# A nanobody against a Bifidobacterium simiarum toxin

The target is a toxin from Bifidobacterium simiarum, possibly a single domain of it. The site is a patch of strands and loops bordered by helices, with exposed aromatic side chains and a largely acidic rim.

Target sequence: MNDHFIWFDSKFPWQVYLRIREDDVPAKILRSAYKHQLTTTDIIHAWRTSIGPIAVDDSREDAVYIFLGPKPHAMSWIELGVIFRNDIPIIAHAMKARPKYLRKAGLL

Starting nanobody (VHH): EVQLVESGGGLVQAGGSLRLSCVASGITISTRMLAWYRQPPGNERDWVATIYGSRLGYADSVKGRFTVSRDNAKNTLYLQMNSLEPEDTATYYCWDTSRRIWGQGTLVTVSS

Backbone model:
């Protein structure tokens, strides 16, 4: 597998280390997705196994869709905020799932 | 060029059912994040349902009553609406999230 650094447009002016397996749907992970100390492996696993979207925040120019994915080897869920541009999922937010979203998904 | 064309709207009594269709051209829908939105008279567009691969999402107001699905062979997105209520009255739009492209809309009127 080759690892690539990609500059994105000025709205998201940073480059994220993105690892793509040949059989995976490609995604980009913004730096903001790391502020709650989840690893790239946790985020990718949660995205690949996610359910949703369970909610959308479309109050801004880009709608942010909320997905939930399991954390590997844990009895917890990861909340993902995802933007879609040019058929590319862009993971902008990742944290331990908040109870309000777990309830929406029937997981509490 | 991507085009989305909705159909299947009409007048229906409360408690009834309706199936909306959105035929896509210029894209292959199986790989797209597609959504249904609705715009009630005199209001803003509201999110209704989303499909992305095997992932399905619904607004709380329609959960258990509406089902989004697709037929990849017909390149068509569907919205099955059951147990319709007067507050479901709106113009329903198909939306390609990645390209920010709307269909023309199809009007659903639910009478009491």
């Amino acid at each position: 597998m080759n690892d690539h650094f990609i500059w994105f447009d000025s709205k998201f002016p940073w480059q994220v280390y993105l690892r793509i397996r040949e059989d995976d749907v490609p995604a980009k992970i913004l730096r903001s997705a790391y502020k709650h100390q989840l690893t790239t492996t946790d985020i990718i696993h949660a995205w690949r196994t996610s359910i949703g979207p369970i909610a959308v925040d479309d109050s801004r120019e880009d709608a942010v869709y909320i997905f939930l994915g399991p954390k590997p080897h844990a009895m917890s869920w990861i909340e993902l905020g995802v933007i879609f541009r040019n058929d590319i999922p862009i993971i902008a937010h990742a944290m331990k799932a908040r109870p309000k979203y777990l309830r929406k998904a029937g997981l509490l | 060029e991507v085009q989305l064309v909705e159909s299947g709207g009409g007048l229906v009594q409360a408690g009834g059912s309706l199936r909306l269709s959105c035929v896509a051209s210029g894209i292959t829908i199986s790989t797209r994040m597609l959504a249904w939105y609705r715009q009630p008279p005199g209001n803003e567009r509201d999110w209704v349902a989303t499909i992305y691969g095997s992932r399905l999402g619904y607004a709380d107001s329609v959960k258990g009553r509406f089902t989004v699905s697709r037929d990849n062979a017909k390149n068509t997105l569907y919205l099955q609406m059951n147990s319709l209520e007067p507050e479901d009255t709106a113009t329903y739009y198909c939306w390609d999230t990645s390209r920010r492209i709307w269909g023309q809309g199809t009007l659903v009127t639910v009478s009491s």

All structures and binding effects here come from computation, not experiment. Numbering is sequential along each chain rather than by an antibody scheme. Edited residues always belong to the binder.

## CDR3 and CDR1

The first mutant is W95D/R100K, in CDR3. W95 only grazes target Y65, while R100 forms salt bridges with target E61 and D62 and lies near the like charge of target R85. This variant is predicted to be a better binder than the starting design. Neither new residue makes a steady contact, and binder R99 loses its salt bridge to target D87, so the contacts do not explain the gain. Both edits carry forward into the running best.

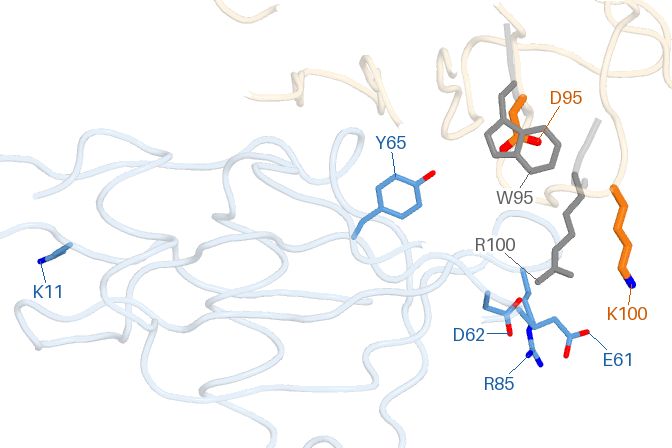
W95D/R100K, with old side chains in gray, new ones in orange and target residues, including E61, D62, Y65 and R85, in blue. Only one of the repeated predictions is pictured each time, with dashes for its possible hydrogen bonds; the text goes by what most predictions agree on, which may be fewer bonds.

M33L changes a CDR1 methionine that rests against target P53, Y65, F67 and F84. In the model, it appears to have essentially no effect on binding. Leucine keeps only Y65 and F84, which suggests that this smaller hydrophobic contact suffices. The running best retains M33.

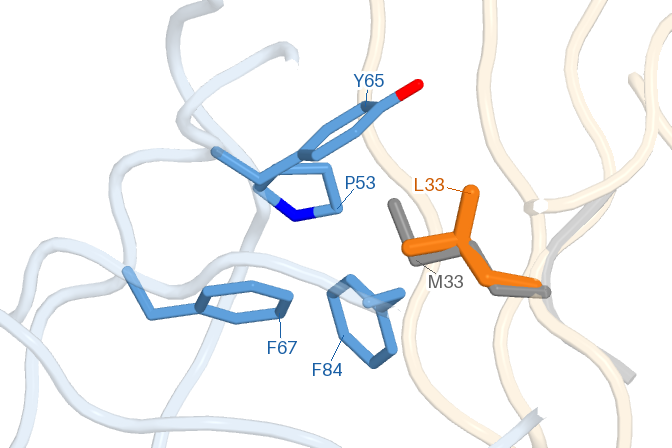
M33L beside target P53, Y65, F67 and F84.

R32E/G57R replaces a CDR1 arginine salt-bridged to target D87 and a CDR2 glycine that skims target G52 and P53. After these edits, the binder is expected to hold on far more loosely than the running best does. No reliable pose emerges. Glutamate may repel D87 and arginine may crowd the target backbone, but the effects cannot be separated.

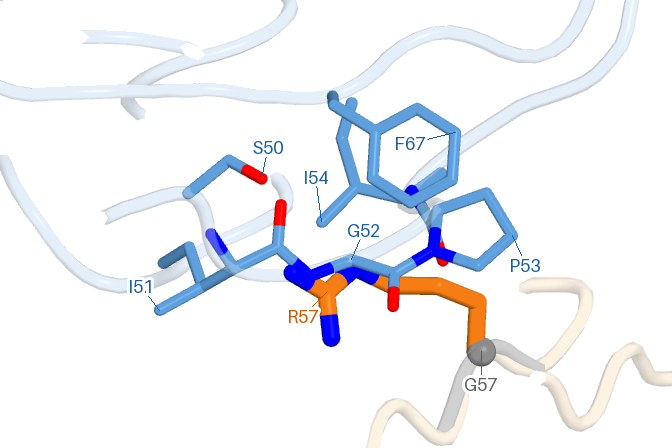
G57R overlaid on the earlier pose, near target G52, P53 and I54.

R32H/D95W changes the same D87 partner and restores tryptophan at 95, where aspartate has no steady contact. The pair is a large predicted loss for binding. The model cannot place the binder confidently, and this mutant alone does not show which edit is responsible.

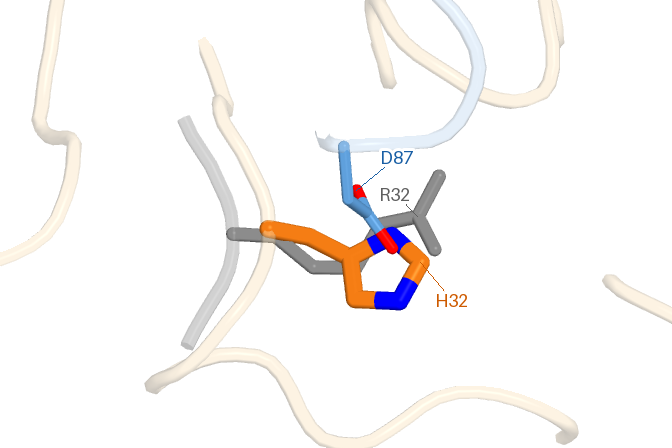
R32H overlaid on the earlier pose, beside target D87.

## CDR2 and the aromatic patch

R55F replaces a CDR2 arginine that lies against target W47 and F67 and hydrogen-bonds to target S50 and the W47 backbone. The variant is predicted to be a far worse binder than the running best. Its pose is uncertain. Phenylalanine could pack against aromatics, but its side chain cannot supply the hydrogen bonds, which probably matters.

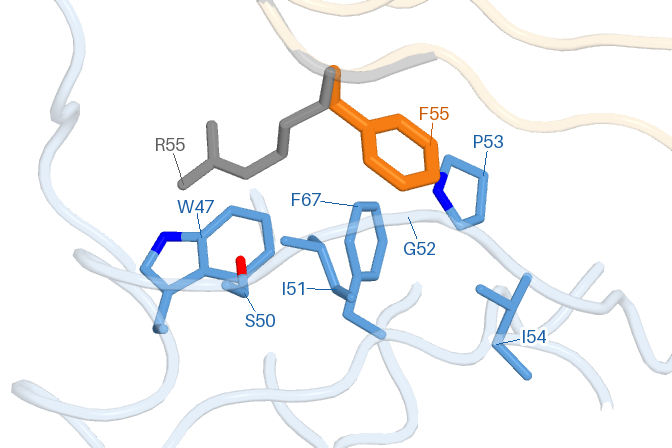
R55F overlaid on the earlier pose, near target W47, S50 and F67.

G57W/R99K changes the glycine beside target G52 and P53, along with a CDR3 arginine that now hydrogen-bonds to the backbone of target D58 and R60. In the model, it appears to impair binding severely. No convincing complex forms. Tryptophan may not fit, or lysine may fail to reproduce arginine's hydrogen bonds.

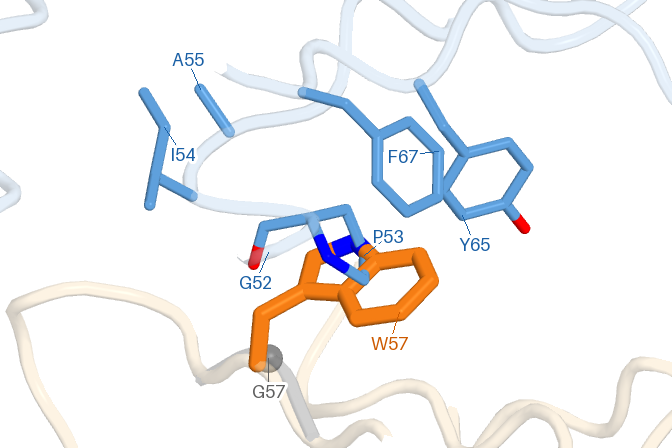
G57W overlaid on the earlier pose, near target G52, P53, Y65 and F67.

R55Y returns to the arginine that engages target W47, S50 and F67. After this edit, the binder is expected to hold on much more loosely than the running best does. Again there is no dependable pose. A hydroxyl on a rigid ring seems a poor substitute for a long, flexible, positively charged hydrogen-bond donor.

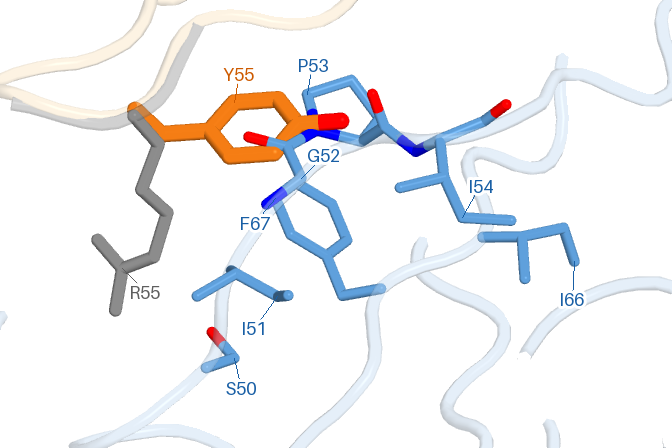
R55Y overlaid on the earlier pose, near target S50, P53 and F67.

Y52G removes a CDR2 ring that sits against target W47 and F84. It is a large computed loss for binding. The binder finds no well-defined position, plausibly because glycine leaves a gap between those aromatics and loosens the loop.

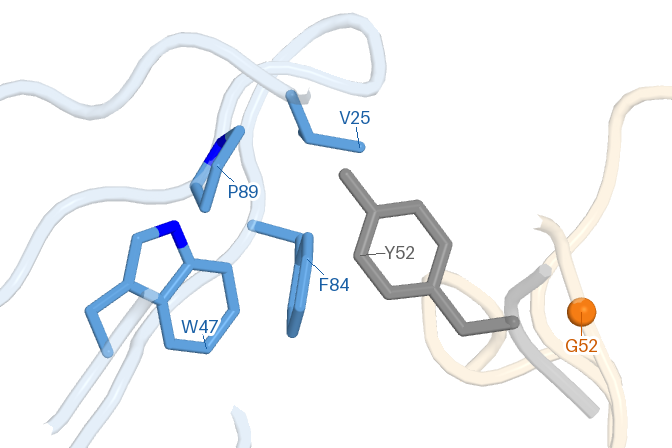
Y52G with target V25, W47, F84 and P89.

M33T/Y52G/T97A shrinks three side chains that all touch target F84, with M33 also reaching target P53, Y65 and F67, and Y52 reaching target W47. The variant is predicted to be a far worse binder than the running best. It has no trustworthy pose. Y52G does as much alone, so little can be inferred about the other edits.

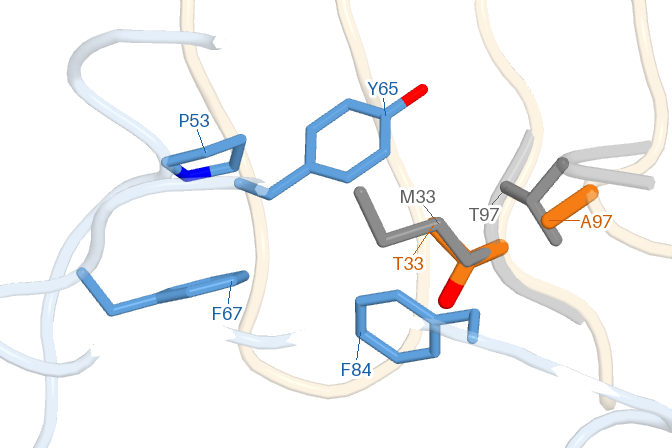
M33T and T97A overlaid on the earlier pose, near target P53, Y65, F67 and F84.

T50S/T97V alters two threonines, T50 against target P53 and T97 against target F84. By the prediction, it appears to impair binding. The pose shifts: binder S50 hydrogen-bonds to the target G52 backbone, and V97 meets target P53 and Y65. However, target Y65 loses its hydrogen bond to binder Y37 and its packing with binder M33, which may outweigh the new contacts.

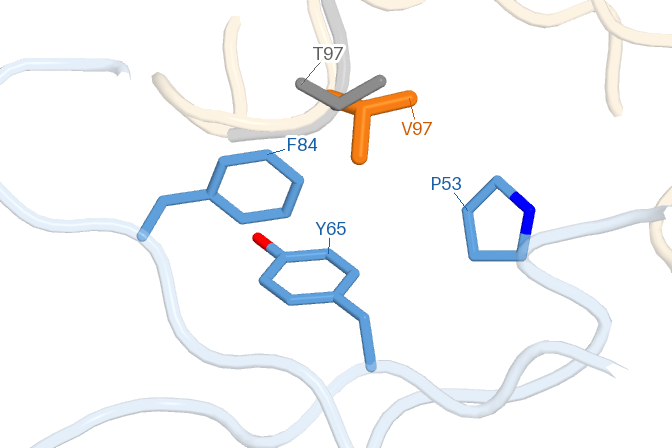
T97V near target P53, Y65 and F84, with the old binder overlaid on the new pose.

## The acidic rim and its neighbors

R32H alone exchanges the arginine salt-bridged to target D87. After this edit, the binder is predicted to hold on more tightly than the running best does. Histidine packs against D87 and hydrogen-bonds to it. CDR3 also gains contacts: S98 forms a backbone hydrogen bond with target N86, and R99 and K100 form salt bridges with target D87 and D62, respectively. The shorter side chain may let CDR3 settle against the rim. R32H carries forward, and its result suggests that D95W, alone or in combination, caused the loss in R32H/D95W.

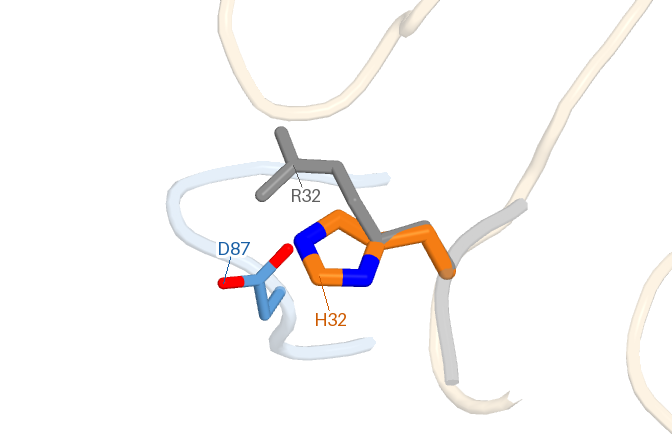
R32H beside target D87.

Y58L/T97V/K100Q changes a tyrosine that brushes target P53 and I54, the threonine on target F84, and the lysine that engages target D62 and the E61 backbone. It is a large predicted loss for binding. In a shifted pose, V97 and Q100 both meet target Y65, L58 barely reaches target I51, and binder H32 leaves target D87. Lost anchoring on the rim is a plausible cause, though no edit is isolated.

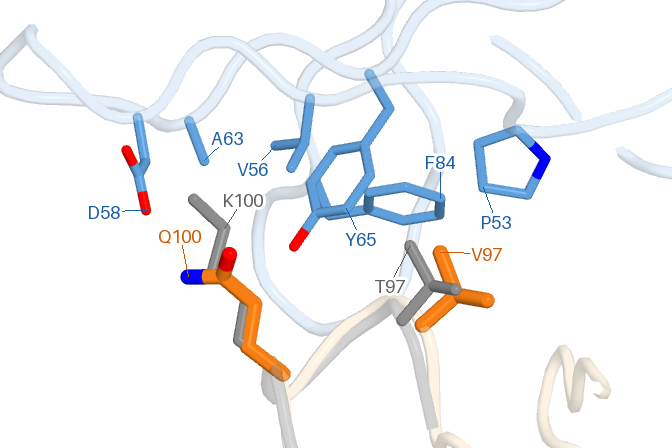
T97V and K100Q near target P53, Y65 and F84, with the old binder overlaid on the new pose.

S30K/H32K/M33I reworks CDR1, where S30 has no steady contact, H32 bonds to target D87, and M33 touches target Y65 and F84. The variant is predicted to be a better binder than the running best. K30 adds a salt bridge to target E22, K32 packs against D87, and I33 keeps F84. Binder S98 gains contacts with both F84 and D87. Extra positive charge probably suits the rim, but the credit belongs to the set, and all three carry forward.

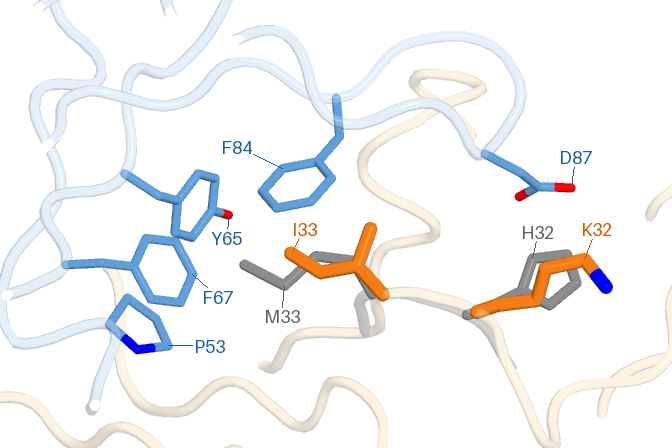
H32K and M33I near target Y65, F84 and D87.

## Around the central strands

G57N adds a modest polar side chain where glycine skims target G52 and P53. In the model, it appears to impair binding sharply. Asparagine barely contacts the target, yet the pose moves. In the binder's framework, Y37 loses its bond to target Y65, and W47 loses target P53 and I54. Together with the arginine and tryptophan mutants, this suggests that position 57 needs glycine's small size or backbone freedom.

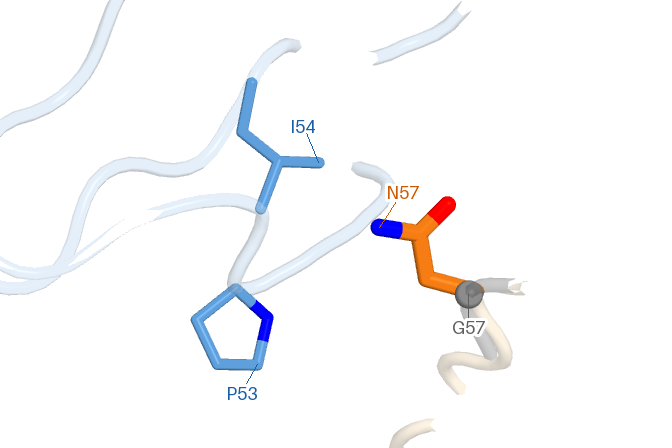
G57N near target P53 and I54, with the old binder overlaid on the new pose.

K32H/S98Y changes the lysine against target D87 and a serine that nestles along target F84, R85 and N86, hydrogen-bonding to N86 and D87. After these edits, the binder is expected to hold on far more loosely than the running best does. The pose shifts, H32 has no steady contact, and Y98 lies on target Y65 and F84 without serine's hydrogen bonds. Histidine worked at 32 earlier, so tyrosine's bulk is the likelier cause.

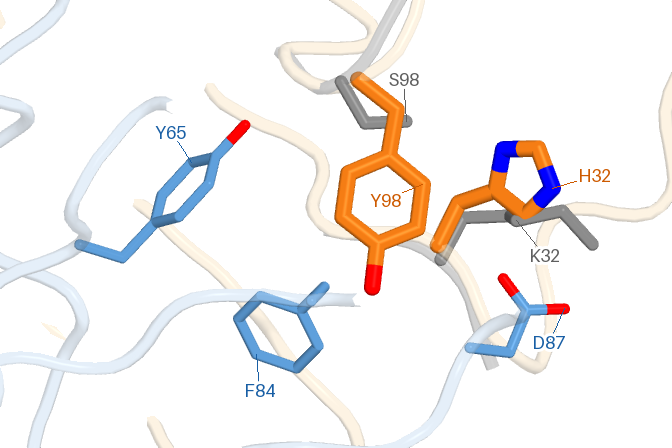
K32H/S98Y near target Y65, F84 and D87, with the old binder overlaid on the new pose.

K100S removes the lysine that pairs with target D62 and bonds to the target E61 backbone, close to target R85. It is a large computed loss for binding. No pose can be assigned with confidence. Reach and positive charge toward the acidic loop seem to matter more than any repulsion from R85.

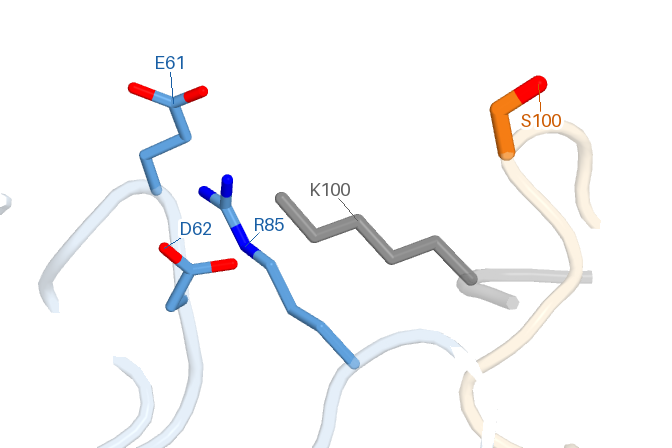
K100S overlaid on the earlier pose, near target E61, D62 and R85.

R55K/R99K/K100S changes the arginine at target W47, S50 and F67, plus the residues salt-bridged to target D87 and D62. The variant is predicted to be a much worse binder than the running best. Although the pose shifts, K55 keeps arginine's contacts, while K99 and S100 make no steady ones. K100S could account for the loss, so lysine at 55 remains an open question.

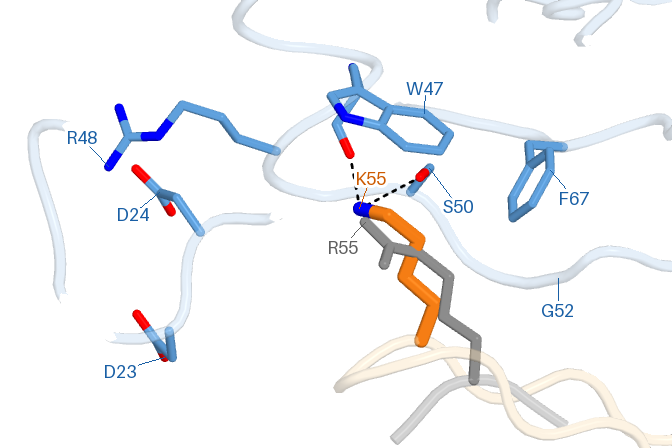
R55K near target W47, S50 and F67.

S54T/D95Y/T97D changes a serine with no steady contact, an aspartate grazing target Y65, and a threonine now hydrogen-bonded to Y65. In the model, it appears to impair binding greatly. D97 keeps that bond, T54 skims target D23 and D24, and Y95 finds no steady partner. The binder shifts, its Y37 losing target Y65 and its W47 losing target P53 and A55. An aromatic at 95 may again be unfavorable, but the edits are not separated.

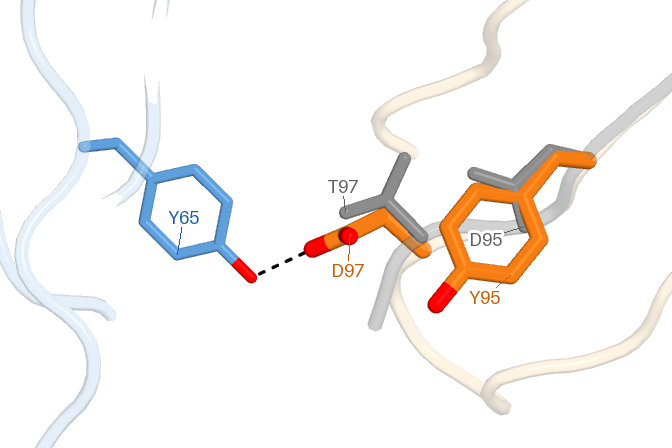
D95Y and T97D near target Y65, with the old binder overlaid on the new pose.

## What this target wants

The best design overall is the start plus S30K/R32K/M33I/W95D/R100K. It is predicted to bind far better than the start, with a moderately confident interface.

Final sequence: EVQLVESGGGLVQAGGSLRLSCVASGITIKTKILAWYRQPPGNERDWVATIYGSRLGYADSVKGRFTVSRDNAKNTLYLQMNSLEPEDTATYYCDDTSRKIWGQGTLVTVSS

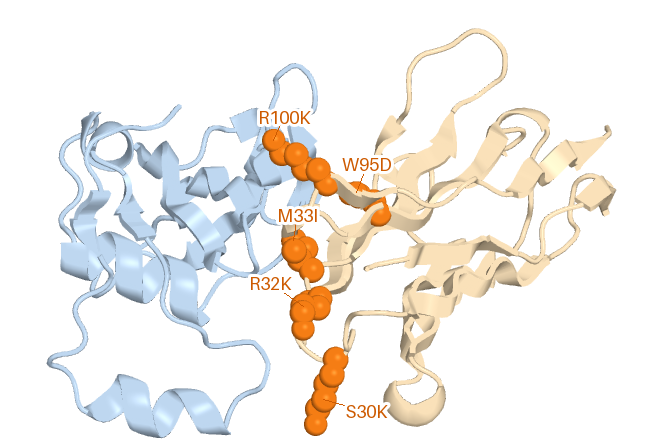
The final complex, with the target pale blue, the binder pale orange and side chains that differ from the start as orange spheres.

At the center, the predictions favor binder Y52 against target W47 and F84, a medium hydrophobic side chain at 33 on target F84, and a long, charged hydrogen-bond donor such as arginine at 55. Binder W47 should stay on target P53 through V56, and binder Y37 should keep its hydrogen bond to target Y65. Both framework residues are unedited, but their contacts repeatedly erode in weaker, shifted poses. The threonines at 50 and 97 are also best retained.

At the rim, the predictions favor positive charge, with binder K30, R99 and K100 facing target E22, D87 and D62, respectively. Position 32 accepts histidine or lysine, and a small polar residue at 98 fits along target F84 through D87. On the helical side, binder D60 and K63 engage target K104, though neither is tested.

The predictions argue against any side chain at 57, aromatics at 55, loss of the ring at 52 and a neutral residue at 100. On evidence from combined edits only, they also disfavor an acid at 32 and aromatics at 95 or 98.